# A minibinder at the strand edge of a Jonquetella peptidase domain

A cysteine lies on a helix of the target, the Peptidase M15A C-terminal domain-containing protein from Jonquetella, with charged residues around it and the edge of a β-strand alongside. An 82-residue minibinder was modelled against this site. Every structure and outcome described here came from prediction, and none from measurement.

Target sequence: MTLVISDGMSKSAALAVSPACPCCGLDLTAPELDAAVKKLWERVGPLRITSGTRCPSHNRAVGGVPRSRHLRGRAVDVAADSGLLRAICRAAEECGFNQILPYQEKGYVHLGV

Starting binder sequence: MSAAERLERAFERIAEALRESVTEIIFFESRGIFIIWLINGEYVEDLYDEYNDLKRELGSREADEAFVEFLRENGFEVEVVR

Co-folded model of the target and the binder:
């Protein structure tokens, strides 16, 4: 890590795990999630991860479901423009993600393992 | 309730959650993975996980085939990729 500051990421950290919970710093990123994200990054380039681990109160605050994989460090949200988003979703299927829920108009995809 | 009945209920709940909330569904047959393009509806996440748990009881391939057919019967376009 070299330039990642408040968001915790750098160019090298394109191999990196999802961000910690913004409200408390909790980071439960599972090894399987980390590996899948690294494979995806290798396939499609740097990823804009906007959500990773969420603590219970943060999950409720953002409208997350009660059993969200974000609560267990097993999901990330990745933001992208519509063309890149489609490419990310197609590549994710090969990278170990088994939960792929893109929200086209919101410009992100929920990826879980 | 039997596993088959629970699975059929899961189909109905997912289809209802997807109504007006989905734009595209792609099923990757070799991996048994759906990509579901959503407008909204984060609770699809919970319902899909419930489906995944249940289909192990009935044989995943048979359950996925039945789900694709159910979705098509309910007006959803599903692309199947091998």

The binder's second strand paired with the target's backbone at Ile100, Pro102 and Gln104. Its first strand faced the helix bearing the target's Cys89, while its second helix lay near the target's Val65 and Arg69. Each design was made from, and compared with, the best so far, called the parent sequence. Replaced residues always belong to the binder, and the partners they touch belong to the target.

## Tyrosine in place of Glu45

Glu45, in the second helix, rested against Val65 and hydrogen-bonded to the backbone of Arg69. The variant was predicted to underperform the parent sequence by a wide margin. No reliable complex emerged, perhaps because a bulky ring could not reproduce the carboxylate's hydrogen bond.

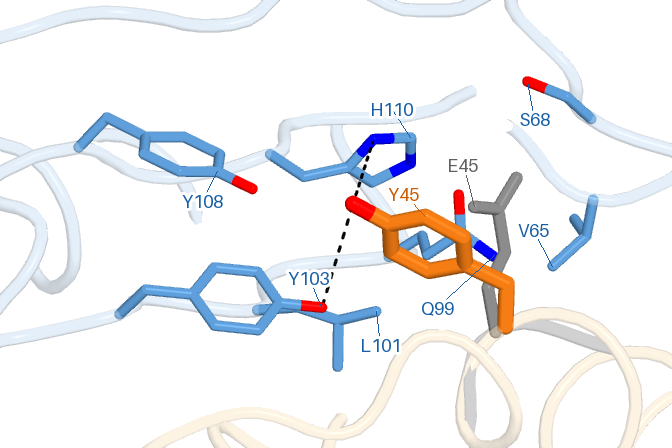
Tyrosine in place of Glu45, with the old side chain gray, the new one orange, and target residues including Val65, Ser68 and Leu101 blue. These views use one predicted model apiece and draw its polar contacts as dashes; the description keeps to bonds found in a majority of the models.

## Glycine in place of Ile39, aspartate in place of Tyr43

Ile39, in a loop, grazed Tyr103, Glu105 and Lys106, and the helical Tyr43 brushed Val65. The computed verdict was a probable impairment. Asp43 met Val65 and hydrogen-bonded to Tyr103, while Gly39 stayed peripheral. The binder's Ile36 and Leu38 both lost Leu101, which may have outweighed new contacts from its Val44 and Glu45.

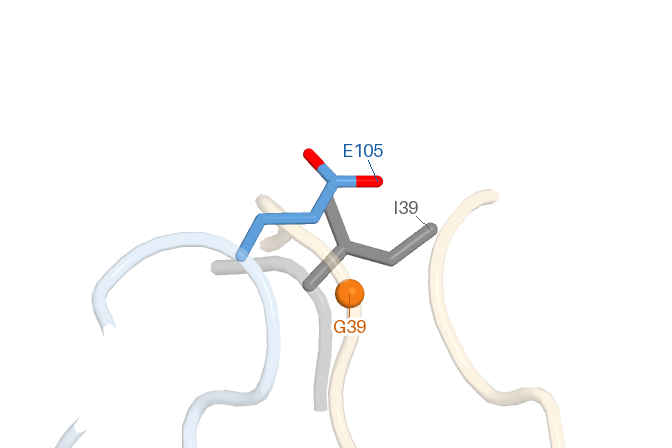
Glycine in place of Ile39, beside the target's Glu105.

## Histidine in place of Thr23, arginine in place of Phe28

In the first strand, Thr23 just reached Gln104 and Phe28 lay against Glu93. With both replaced, binding was expected to fall steeply. The binder could not be placed with confidence. Arginine might have paired with Glu93, but the flat ring possibly suited that surface better.

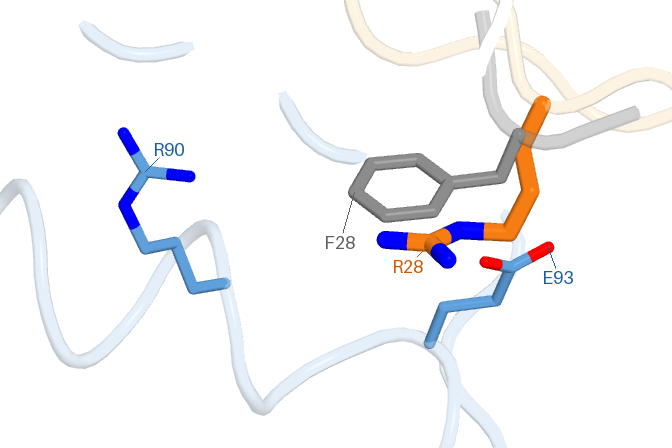
Arginine in place of Phe28, near the target's Arg90 and Glu93.

## Valine in place of Ile36, tyrosine in place of Trp37

In the second strand, Ile36 bonded to the backbone of Ile100 and touched Leu101, while Trp37 covered Leu85, Arg86, Cys89, Pro102 and Gln104. Binding would probably be compromised by this pair. Val36 kept the backbone bond but lost Leu101, and Tyr37 gave up Leu85 and Gln104. The smaller side chains apparently left the surface underfilled.

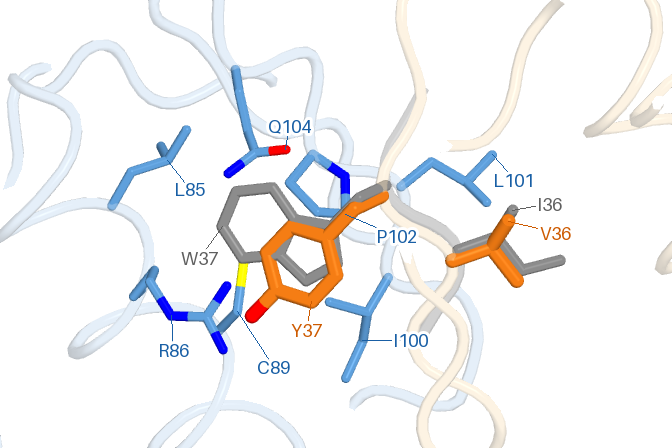
Tyrosine in place of Trp37 and valine in place of Ile36, with target residues including Leu85, Cys89 and Leu101.

## Arginine in place of Phe28, tyrosine in place of Ile35

Phe28 contacted Glu93, and Ile35, in the second strand, nestled among Cys89, Ile100 and Pro102. Predicted affinity dropped sharply, and no dependable binding mode remained. Tyrosine may have crowded that nonpolar patch, although Arg28 had already appeared in another poorly rated design.

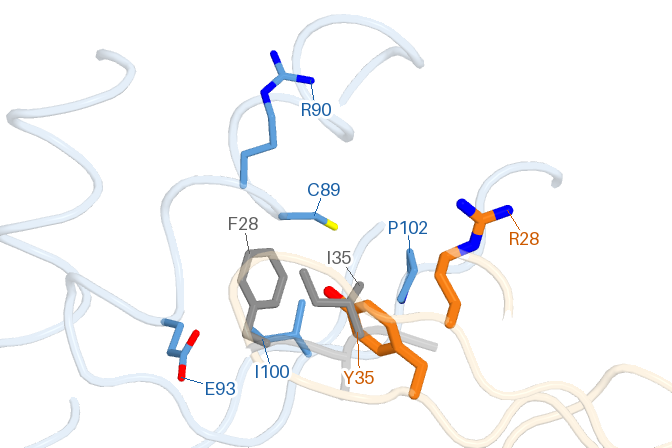
Tyrosine in place of Ile35 and arginine in place of Phe28, with the target's Cys89, Glu93, Ile100 and Pro102.

## Valine in place of Ile33, phenylalanine in place of Asp46

Ile33, in the second strand, touched Glu93, and Asp46, in the second helix, touched Val65. Modelled binding fell far short of the parent sequence. The binder's position became uncertain, leaving no contacts to show which replacement was responsible.

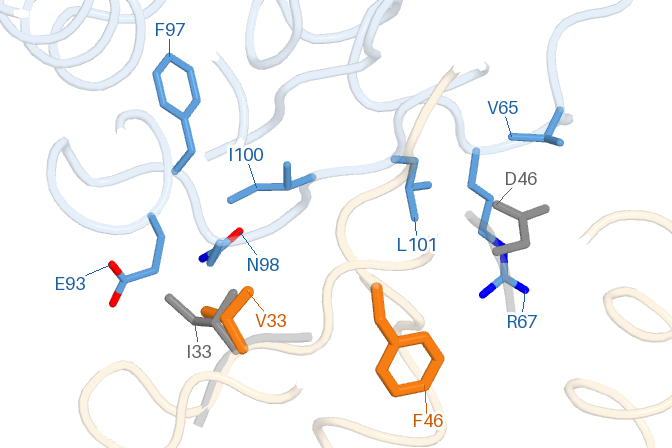
Phenylalanine in place of Asp46 and valine in place of Ile33, overlaid on the earlier pose near the target's Val65 and Glu93.

## Histidine in place of Trp37, isoleucine in place of Asn40

Trp37 spanned the patch around Cys89, whereas the loop residue Asn40 only skimmed Tyr103 and Lys106. The prediction was a severe impairment, with no settled complex. A small, polar imidazole probably could not cover what the indole had.

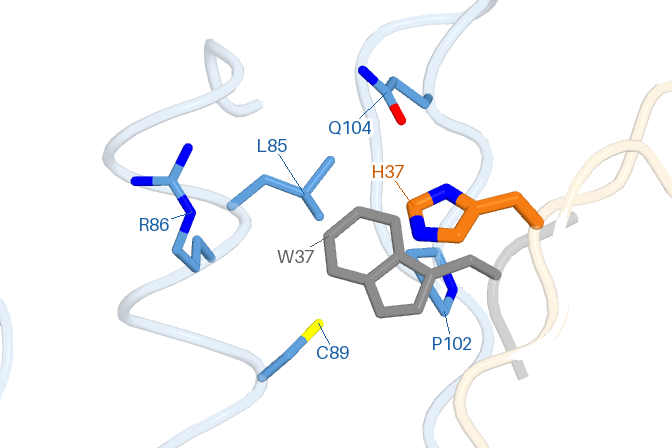
Histidine in place of Trp37, facing the target's Leu85, Cys89 and Pro102.

## Glycine in place of Ile26, glutamine in place of Asp49

Ile26, in the first strand, lightly touched Arg90. Asp49, in the second helix, formed a salt bridge with Arg69 and a hydrogen bond with Gln99. Binding was expected to decrease greatly, and no trustworthy arrangement was found. Glycine may have destabilized the strand, or glutamine may have been too long for those partners.

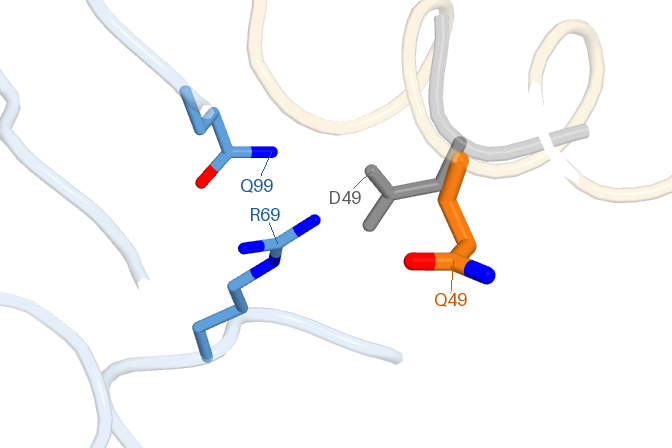
Glutamine in place of Asp49, overlaid on the earlier pose beside the target's Arg69 and Gln99.

## Glutamine in place of Leu38, arginine in place of Glu45

Leu38, in the second strand, lay against Leu101 and Tyr103 and made backbone bonds to Pro102 and Gln104. Glu45 engaged Val65 and Arg69. These replacements would probably damage binding badly, and the docking was unresolved. Plausibly, glutamine weakened a hydrophobic contact, while arginine brought positive charge toward the target's Arg69.

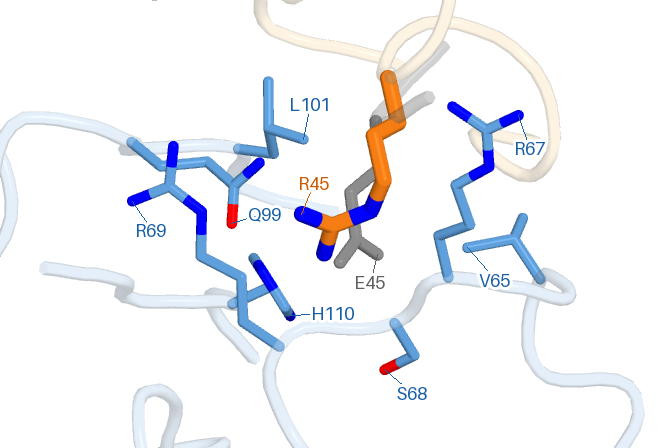
Arginine in place of Glu45, overlaid on the earlier pose among the target's Val65, Arg67 and Arg69.

## Histidine in place of Tyr43

Tyr43 made only glancing contact with Val65. Predicted affinity increased, and this design became the parent sequence. His43 remained equally marginal, but the binder's Glu45 gained a hydrogen bond to the target's Ser68. The benefit may have been indirect, since histidine's own contacts did not explain it.

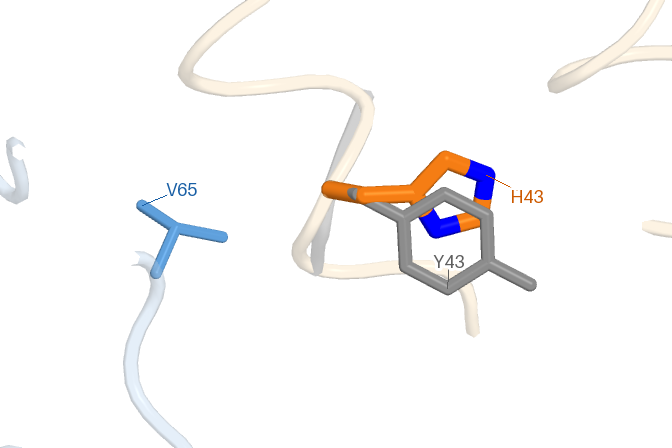
Histidine in place of Tyr43, near the target's Val65.

## Valine in place of Arg31, histidine in place of Asp49

The loop residue Arg31 lay along Glu93 and Glu94, forming a salt bridge with the former. Asp49 held Arg69 and Gln99. The variant was computed to trail the parent sequence substantially, without a credible bound structure. Losing the ion pair with Glu93, or fitting a ring at position 49, could have been responsible.

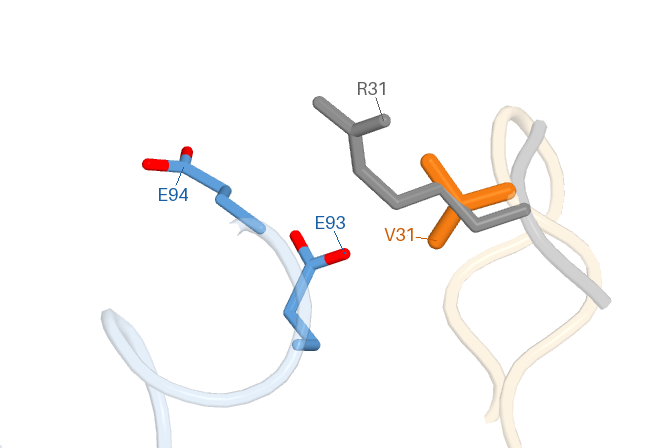
Valine in place of Arg31, overlaid on the earlier pose beside the target's Glu93 and Glu94.

## Arginine in place of Trp37, methionine in place of Glu42

Trp37 covered Cys89 and its neighbours, while Glu42, in the second helix, skirted Gly63, Val65 and Tyr103. A large impairment was predicted, and no convincing complex formed. Arginine presumably fitted poorly on a largely nonpolar patch bordered by the target's Arg86.

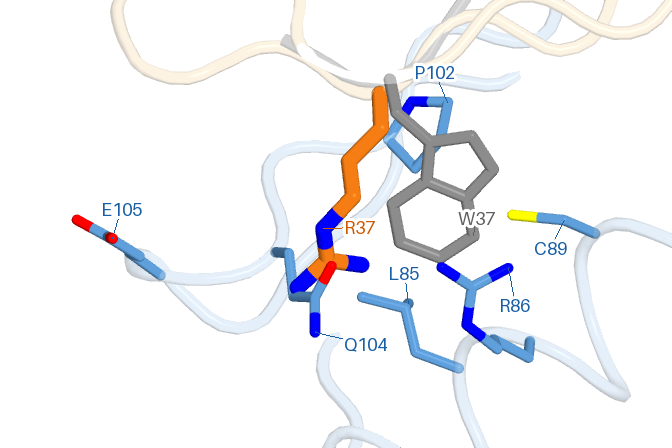
Arginine in place of Trp37, overlaid on the earlier pose near the target's Leu85, Arg86 and Cys89.

## Threonine in place of Ile33, asparagine in place of Asp49

Ile33 touched Glu93, and Asp49 paired with Arg69 and Gln99. Binding was expected to increase, and both replacements were carried forward. Thr33 added contacts with Asn98 and Ile100. Asn49 hydrogen-bonded to Arg69, Gln99 and the backbone of Arg67, suggesting that a short polar side chain mattered more than charge. The binder's Glu45 lost its Ser68 bond, and its Arg31 lost some contact with Glu93. Neither replacement was tested alone.

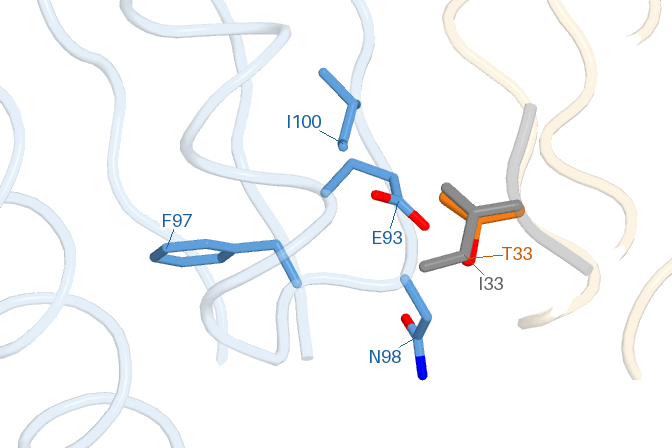
Threonine in place of Ile33, with the target's Glu93, Asn98 and Ile100.

## Phenylalanine in place of Trp37, proline in place of Ile39

Trp37 stretched from Leu85 to Gln104, while Ile39 hovered near Glu105. Binding would probably be much poorer with this pair. Pro39 gained contact and a backbone bond with Glu105, and the binder's Glu79 paired with Arg90. However, Phe37 missed Leu85, and the binder's Thr33, Ile35 and Ile36 lost Ile100, Arg90 and Leu101, respectively. The strand seemed less well seated.

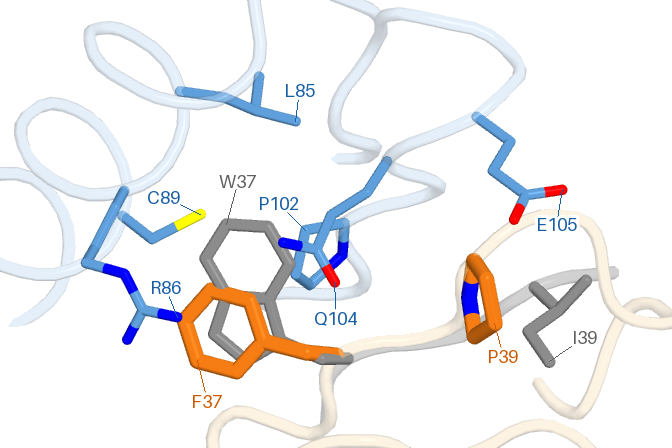
Phenylalanine in place of Trp37 and proline in place of Ile39, with the target's Leu85, Cys89 and Glu105.

## Phenylalanine in place of Ile36, leucine in place of Tyr48

Ile36 engaged Ile100 and Leu101, and Tyr48, in the second helix, leaned on Gln99. Predicted affinity rose, and the pair entered the parent sequence. Phe36 preserved the backbone bond and the Leu101 contact, and Leu48 also reached Leu101, although the binder's Ile35 lost Arg90. Together they probably buried that leucine more effectively.

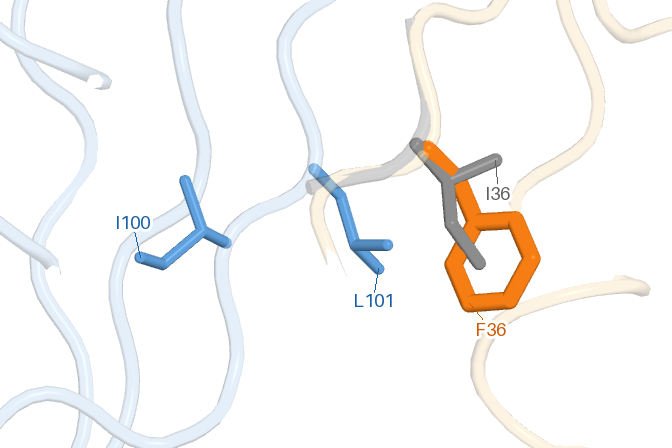
Phenylalanine in place of Ile36, beside the target's Ile100 and Leu101.

## Arginine in place of Glu24, tyrosine in place of Asp46

Glu24, in the first strand, formed a salt bridge with Arg86, and Asp46 touched Val65. The variant was predicted to bind far less well than the parent sequence. Arg24 found no lasting partner. Tyr46 reached Val65 and Pro66, but the binder's Asn49 lost its bonds to Arg69 and Gln99. These polar losses likely outweighed the added packing.

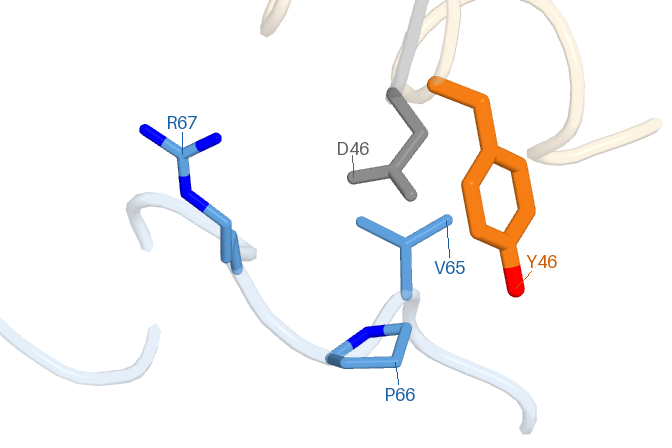
Tyrosine in place of Asp46, near the target's Val65, Pro66 and Arg67.

## What the target wanted

The best design carried Thr33, Phe36, His43, Leu48 and Asn49. It was predicted to bind far better than the starting binder, with a confidently modelled interface.

Final binder sequence: MSAAERLERAFERIAEALRESVTEIIFFESRGTFIFWLINGEHVEDLLNEYNDLKRELGSREADEAFVEFLRENGFEVEVVR

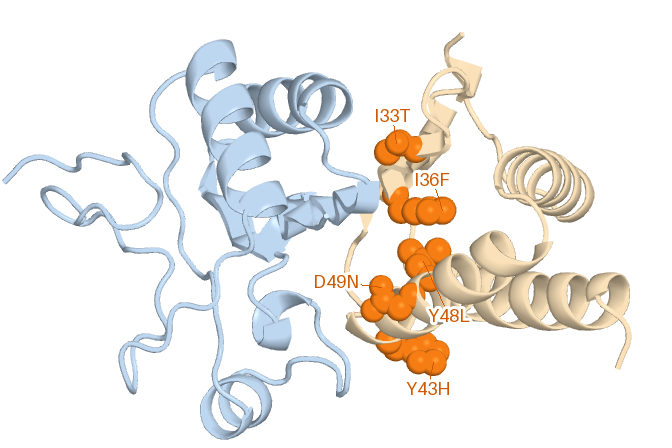
The final complex, with the target pale blue, the binder pale orange and the side chains that differ from the start as orange spheres.

The predictions favored a binder strand paired with the target's edge, placing Ile35 and a full-sized Trp37 over the target's Cys89 and Pro102. Hydrophobic Phe36, Leu38 and Leu48 gathered around the target's Leu101. At the rim, they favored keeping acidic Glu24 opposite the target's Arg86, and aromatic Phe28, basic Arg31 and small Thr33 at its Glu93. On the binder's helix, they favored Glu45 near the target's Val65 and His110, a short polar Asn49 against its Arg69 and Gln99, and histidine at position 43.

Designs that replaced Trp37, reversed the charge at position 24 or 45, or put aromatic rings at position 45 or 46 all had weaker predicted binding. Most of those replacements came in pairs, so their individual costs remained uncertain.